The target is a RadC family protein from Lactobacillaceae.

Target sequence: MITIDVRQTAIKFGVEGLTNFELVKLLIRSGNKCHSVDEIAYDLLLRYPNFYDLDFSTLDDLQLVNGLGKCRAVEIKAAIELGKRVQNSKTIRYEEITSSKKVGELLVQKFAGISQENVVILYLDTKNQVIKLENVFKGTLNSATVHPRDIFKRCLQLSASKFIIAHNHPSGVLSVSEHDMEFTNRLLKCGEVMGCELLDHLIIGKDSYLSLKEEGVM

Starting minibinder: MSEDEFVKKYFKDRIKLISRAILELARKYDLSKEEVDEVRDDILEAIEDFVSQAPEDDPSFVPKGARVFLRSLLANEEKVKKRQARKQ

Structure prediction before any mutation:
């Protein structure tokens, strides 16, 4: 029986043919004194099956994987970030967010041609640089909406100091419901206690946006 | 120092303080991802409960809320300690 190196398999058949397990082993490269590369990769995939939520992990979350030290955790985060940059062509790229208009115009373009309601959250650092932009809900907006708890859980994971929330109206109607106001006020209060400030709530139409902050209602 | 200046100074970067405290718990007691999520969920639930019950015009709203999350951190550490002790 021939033992095939994952690197050798990738050279012959391309990286796209690797299993998730083989892909992780290729990035980790080797084990350490206490854990083989197989054990480390297996533990990573148990904690992040099919890479679910891996992009939301912190360096410290990754170090919960036995045998995965700080250097390897940084390398994994770097690989994820590289993949995101390759996938994204026109999204916000670590820019300092200085106005509701800048964000509103970007999101109008992002939601162009989308027929379903979506909720997007921009998580920011203390310098107003975008840490992460996440689409946190797709589909019909009903009683199963985004809960403040989910937002602040993510704020804690990312160590975000500020956030912006936006949702689109596929109809193009730029109106603020009583539910939108109640939700915004809840986020403002929770954010004040948690130290993660809600900067704005944007409603995105087909070619324009409404900022609750610009309207003076928050 | 005014009360507003005290709140800004003392509770600046609260999200980072809480995040670090959770990570220290996770490392100290070798918590699983699920256990870390439970700690986060418990802390957030305590804050949500406080916010839903708190009067809107209370000038001590923010300091009271900050104490709630600190108490929740301590309660979670005690739960973890008891769990660890039971295993032994």

All structures and binding effects described here are computed predictions, not measurements.

Problem: In which direction do V51Y and F61R push predicted binding?

Solution: Sharply downward. The binder's Val51 (helix 3) originally rests against target Lys189 and Cys190, and its Phe61 (helix 4) against Val193. The candidate cannot be placed reliably, perhaps because tyrosine crowds the site or arginine brings positive charge near the target's lysine.

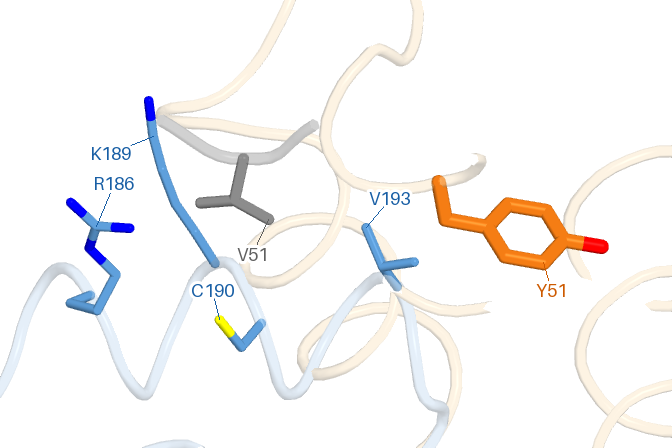
V51Y overlaid on the earlier pose near target Arg186, Lys189, Cys190 and Val193, with the old side chain gray, the new one orange and target residues blue. In every panel, a dashed line is a polar contact in that particular model; the text counts only contacts that most of the models share.

Problem: Quick sanity check on A26V with E56L: predicted gain, loss, or wash?

Solution: A large loss. Binder Ala26 (helix 2) has no lasting hold on the target, and Glu56, in a loop, only grazes target Lys189. Such marginal contacts do not explain why no dependable pose emerges.

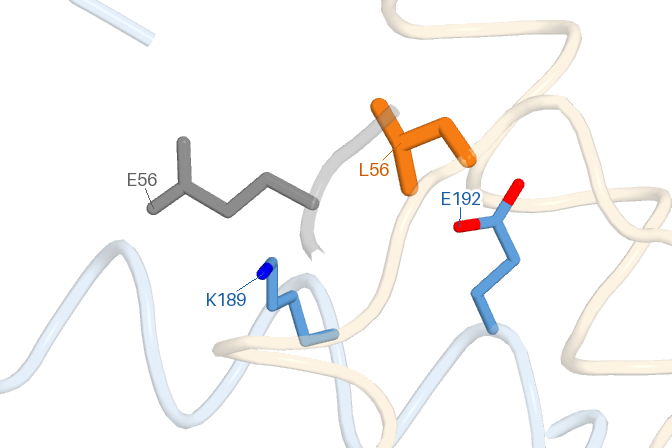
E56L overlaid on the earlier pose beside target Lys189 and Glu192.

Problem: Explain briefly how I18Y, E45F, S52E and G65W change predicted binding.

Solution: They erode it badly, leaving the pose uncertain. The edits replace binder Ile18 (helix 2), which lies against target Leu156 and Met194, and remove Glu45's salt bridge to target Arg149. Binder Ser52 and Gly65 previously just brush the target. The added aromatic bulk may be hard to accommodate.

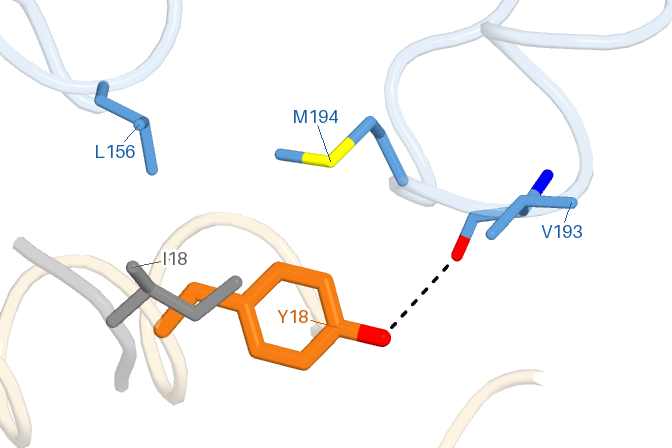
I18Y beside target Leu156, Val193 and Met194.

Problem: What do R40Y and E56S do to predicted affinity?

Solution: They raise it, and this candidate becomes the best design so far. On binder helix 3, Arg40 contacts target Lys153; Tyr40 keeps that contact and reaches Leu156, which binder Leu44 releases. A neutral ring plausibly suits this lysine and leucine surface, though the edits are not tested separately. Binder Ser56 skims target Lys189 as glutamate did.

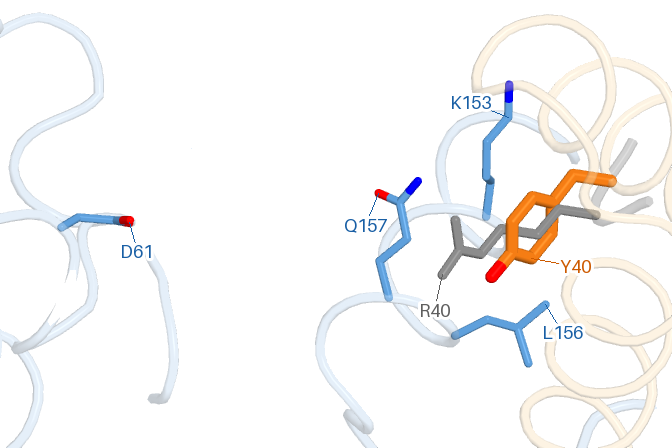
R40Y with target Lys153, Leu156 and Gln157.

Problem: Which direction does predicted binding move with Y10W, I15V, I18T and D41F?

Solution: Downward. On binder helix 1, Trp10 still touches target Val193 but lacks tyrosine's hydrogen bond to its backbone. The smaller Val15 and Thr18 on helix 2 keep target Leu156 but let go of Met194, probably loosening the hydrophobic fit. Binder Phe41 trades a salt bridge with target Lys153 for contact with Arg149, while binder Asp37 takes up the bridge.

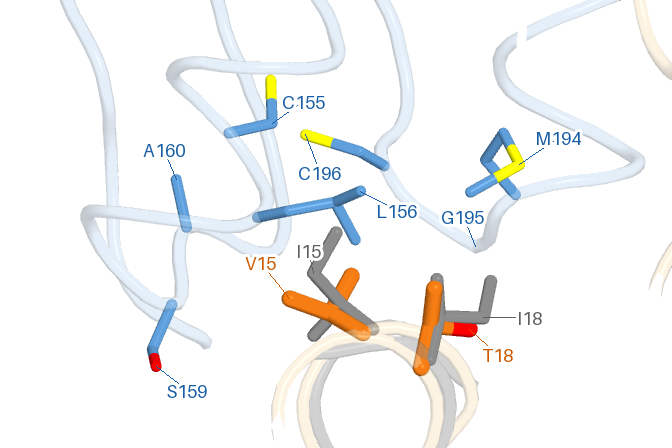
I15V and I18T near target Cys155, Leu156, Ser159 and Met194, with the old binder overlaid on the new pose.

Problem: How do R14G and I18R alter predicted recognition of the target?

Solution: It is essentially unchanged, so neither edit is kept. Glycine in the binder's loop gives up Arg14's hydrogen bond to the backbone of target Glu192. Binder Arg18 leaves target Leu156, but bonds to the backbone of Val193 and stays against Met194. One arginine may be compensating for the other.

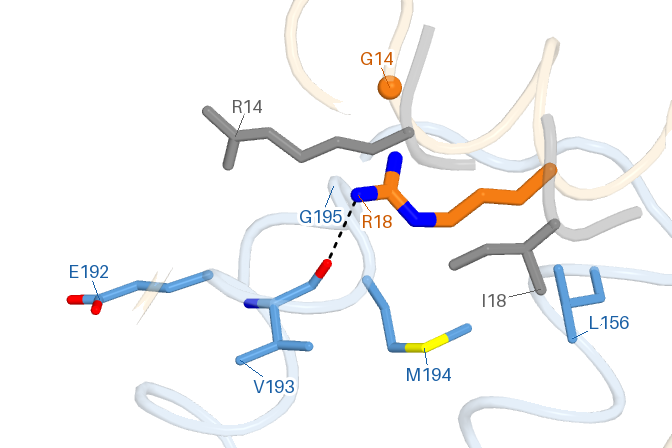
I18R and R14G with target Leu156, Glu192, Val193, Met194 and Gly195.

Problem: In which direction do I18R and S19R push predicted binding?

Solution: Steeply downward, with no trustworthy pose. Arg18 is tolerated in the previous candidate, so suspicion falls on binder position 19, where a small serine sits at the edge of target Leu156. Arginine there may be too large, or too positive alongside the binder's Arg14 and Arg18.

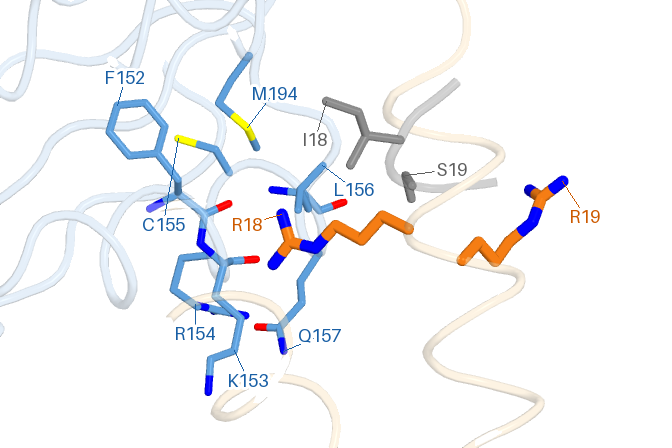
I18R and S19R overlaid on the earlier pose near target Lys153, Leu156, Gln157 and Met194.

Problem: R14Y with I15V: predicted gain, loss, or wash?

Solution: A heavy loss. Binder Tyr14 drops arginine's contacts with target Glu192, Met194 and Gly195. Binder Val15 touches only Gly195, abandoning Cys155, Leu156 and the backbone bond to Met194. The binder's Tyr10 also loses its hydrogen bond. Since Gly14 is tolerated alongside Arg18, shortening Ile15 is a plausible contributor.

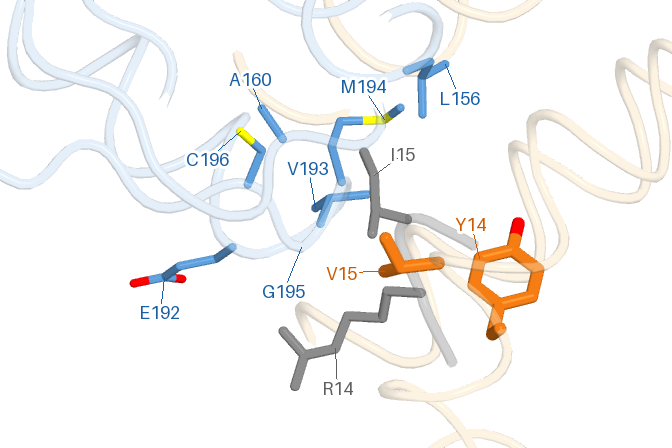
I15V and R14Y near target Leu156, Glu192, Met194 and Gly195.

Problem: How do Y40D and F61I change predicted binding?

Solution: They leave it about as is, and are not kept. Binder Asp40 retains target Lys153 but not Leu156, while binder Ile61 covers Lys189, Glu192 and Val193 just as phenylalanine does. A new salt bridge from binder Asp37 to Lys153 and extra backbone hydrogen bonds may offset the missing tyrosine.

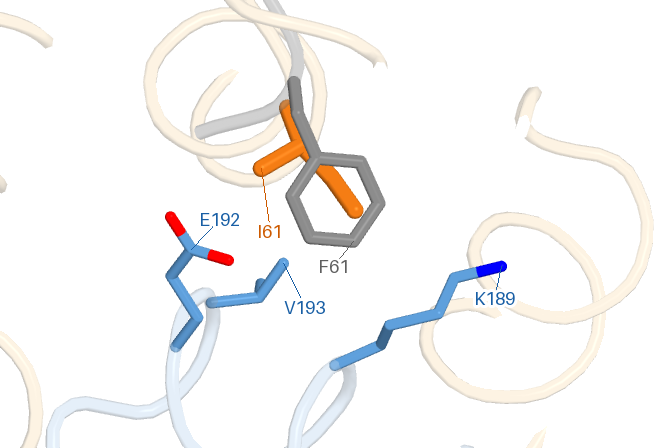
F61I against target Lys189, Glu192 and Val193.

Problem: Tell me what I18L, D41W, I47L and F61K do to predicted affinity.

Solution: They lower it greatly, and the binder finds no convincing placement. The leucines reshape binder side chains that meet target Met194, tryptophan removes Asp41's salt bridge to target Lys153, and lysine replaces a hydrophobic ring beside target Lys189. Any of these could be responsible.

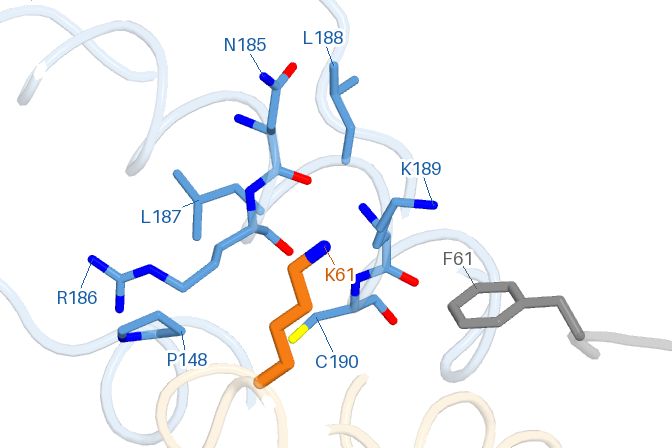
F61K overlaid on the earlier pose near target Arg186, Lys189 and Cys190.

Problem: Which way does predicted binding move with I22M and E48A?

Solution: Far downward, and the pose shifts. Glu48 on binder helix 3 lies against target Pro148 and Arg149, holding the latter by a salt bridge and a hydrogen bond to its backbone. Alanine, probably too short for this site, only brushes target Arg186 and Cys190. Binder Met22 loses isoleucine's faint contact with target Leu156.

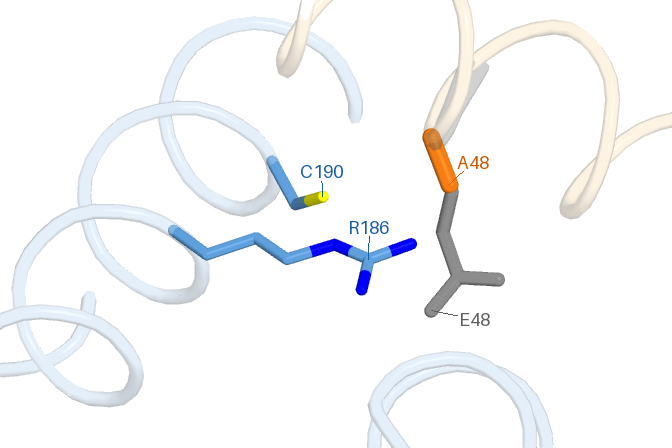
E48A near target Arg186 and Cys190, with the old binder overlaid on the new pose.

Problem: How do D37E and L44K alter predicted recognition?

Solution: It worsens drastically, and no clear pose remains. Binder Asp37 only grazes target Lys153, but Leu44, central to helix 3, nestles among target Arg149, Phe152, Lys153 and Met194. Burying a lysine in that hydrophobic pocket with positive flanks is the likelier problem.

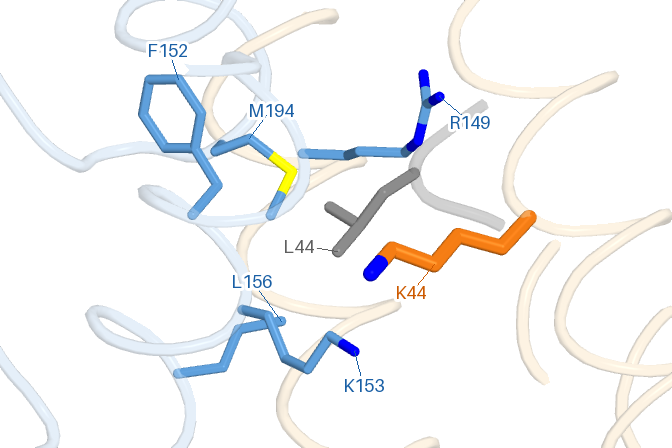
L44K overlaid on the earlier pose among target Arg149, Phe152, Lys153, Leu156 and Met194.

Problem: In which direction do Y10F, I18R, E48M and S52D push predicted binding?

Solution: Upward, making this the best design so far. Binder Asp52 forms a salt bridge with target Arg186, which serine did not engage. Binder Met48 gives up target Arg149 but lays its long, nonpolar side chain against Pro148 and Cys190. Binder Arg18 hydrogen-bonds to the backbone of target Val193 and Met194, where a helix ends and carbonyls are likely to be available.

Meanwhile, binder Phe10 loses tyrosine's contact with Val193, and Arg14 releases Glu192 and Met194. Binder Ile22 gains target Leu156, and Asp37 pairs with Lys153. The credit belongs to the edits as a group.

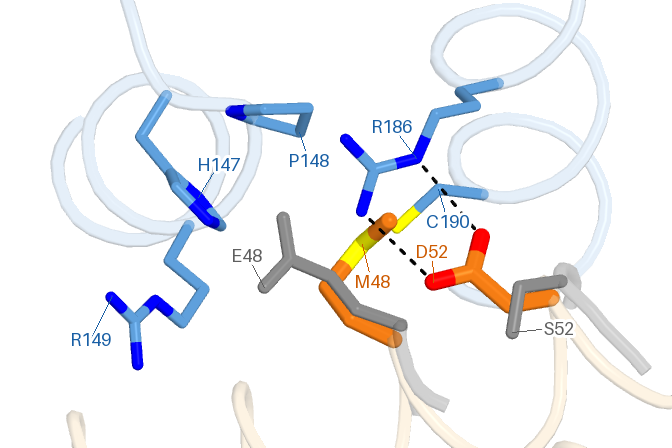
E48M and S52D with target Pro148, Arg149, Arg186 and Cys190.

Problem: Quick check on L44M with V51M: predicted gain, loss, or wash?

Solution: A loss. Binder Met44 keeps target Arg149 and picks up Met194, but loses Phe152, Lys153 and Leu156. Binder Met51 adds target Arg186 to valine's contacts, without rescuing the candidate. Branched leucine seems to fill the pocket at position 44 better than flexible methionine.

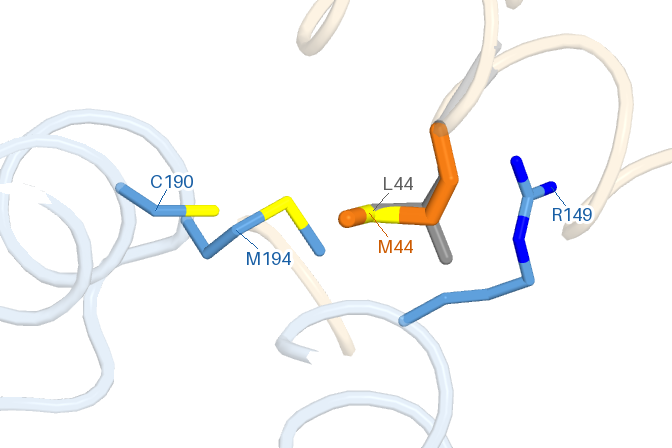
L44M near target Arg149, Cys190 and Met194, with the old binder overlaid on the new pose.

Problem: Explain briefly how I15L, S19A, M48L and F61H change predicted binding.

Solution: They erode it severely, leaving the placement unresolved. Alanine cannot make binder Ser19's hydrogen bond to the backbone of target Leu156. The leucines alter shapes fitted to the target around Leu156 and Pro148, and histidine is more polar than the phenylalanine covering target Val193. Individually mild edits may add up.

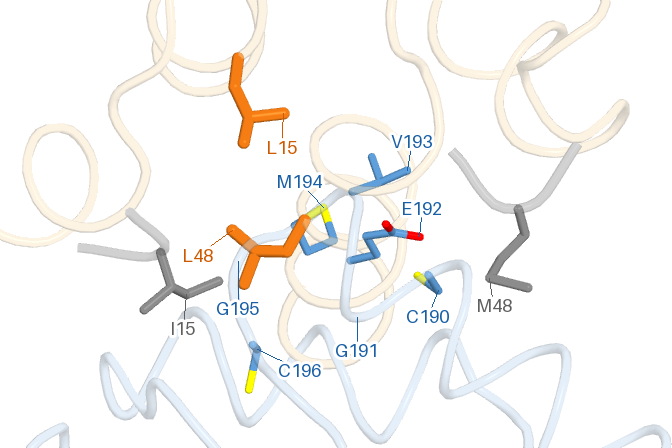
I15L and M48L overlaid on the earlier pose near target Cys190, Val193, Met194 and Cys196.

Problem: What do R18V, D41E, L44Y and M48G do to predicted affinity?

Solution: They lower it. The binder adopts a different pose, in which none of the edited residues stays in touch with the target. Valine cannot reproduce Arg18's hydrogen bonds, glycine removes Met48's side chain, and tyrosine may overfill Leu44's pocket. Even the conservative Glu41 no longer pairs with target Lys153.

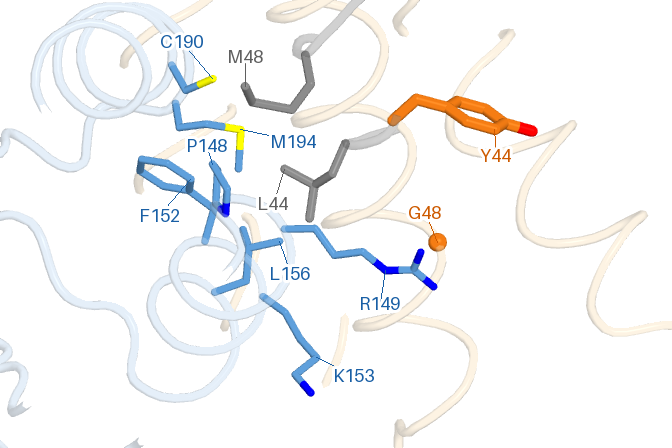
L44Y and M48G with target Pro148, Arg149, Phe152, Leu156 and Cys190.

Problem: Which direction does predicted binding move with S19Y, D37N, V51D and V62N?

Solution: Strongly downward, with no credible pose. Tyrosine adds bulk beside target Leu156, and asparagine removes the charge binder Asp37 offers to target Lys153. Binder Asp51 and Asn62 put polar groups where valines meet target Lys189, Cys190 and Glu192, probably at a cost in shed water.

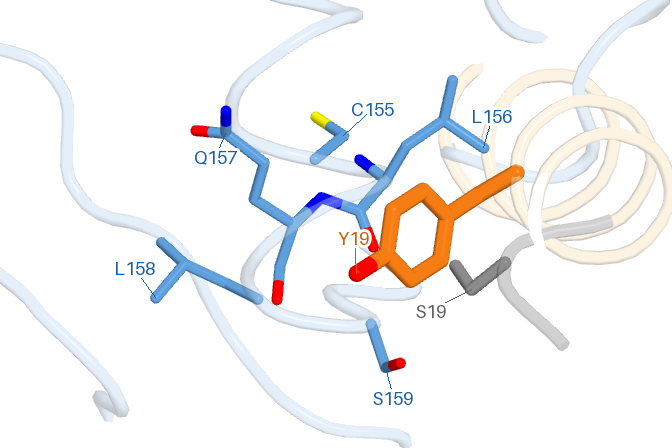
S19Y overlaid on the earlier pose near target Cys155, Leu156, Gln157 and Ser159.

Problem: How do S19G, D41A, S56Q and F61L alter predicted recognition?

Solution: It stays about the same, and the edits are not kept. Binder Gly19 loses the hydrogen bond to target Leu156, Ala41 loses the salt bridge to Lys153, and Leu61 retains only Val193. Binder Gln56 remains peripheral. New contacts from binder Ile15, Lys16 and Leu44 to target Cys196, Ser159 and Met194, respectively, may compensate.

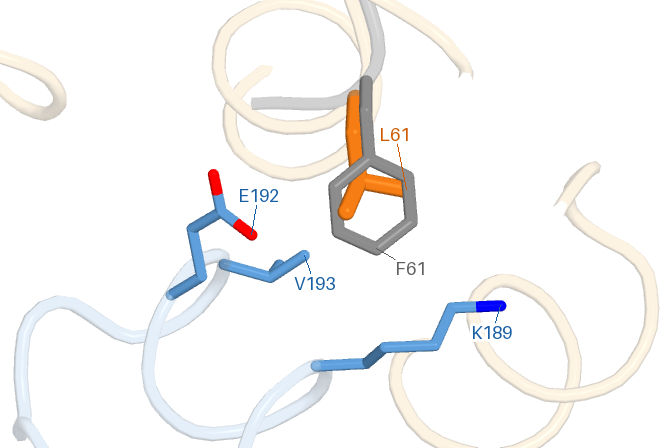
F61L beside target Lys189, Glu192 and Val193.

The best design overall carries Y10F, I18R, R40Y, E48M, S52D and E56S. It is predicted to bind far better than the starting minibinder, with a confidently modelled interface.

Final sequence: MSEDEFVKKFFKDRIKLRSRAILELARKYDLSKEEVDEVYDDILEAIMDFVDQAPSDDPSFVPKGARVFLRSLLANEEKVKKRQARKQ

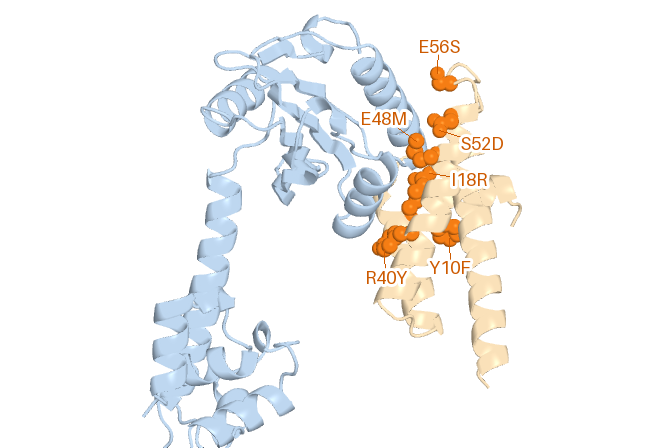
The final complex, with the target pale blue, the binder pale orange and side chains that differ from the start as orange spheres.

The predictions favor a hydrophobic center over target Phe152, Leu156, Cys190, Val193 and Met194, supplied by binder Ile15, Leu44, Ile47 and Val51 and extended by Ile22, Tyr40, Met48 and Phe69. Shape appears to matter: every candidate changing position 15, 44 or 51 fares worse, though always with other edits present. Binder position 48 does best with a long side chain, and position 61 tolerates phenylalanine, isoleucine or leucine.

Around that center, they favor binder Asp52 facing target Arg186, Asp37 and the apparently dispensable Asp41 facing Lys153, and Arg18 reaching the backbone of Val193 and Met194. Binder position 19 is best kept small, as serine or glycine. The edits to avoid, judging from the combinations tried, are bulk at binder position 19, charge at 44 or 51, very short side chains at 48, and basic or polar residues at 61.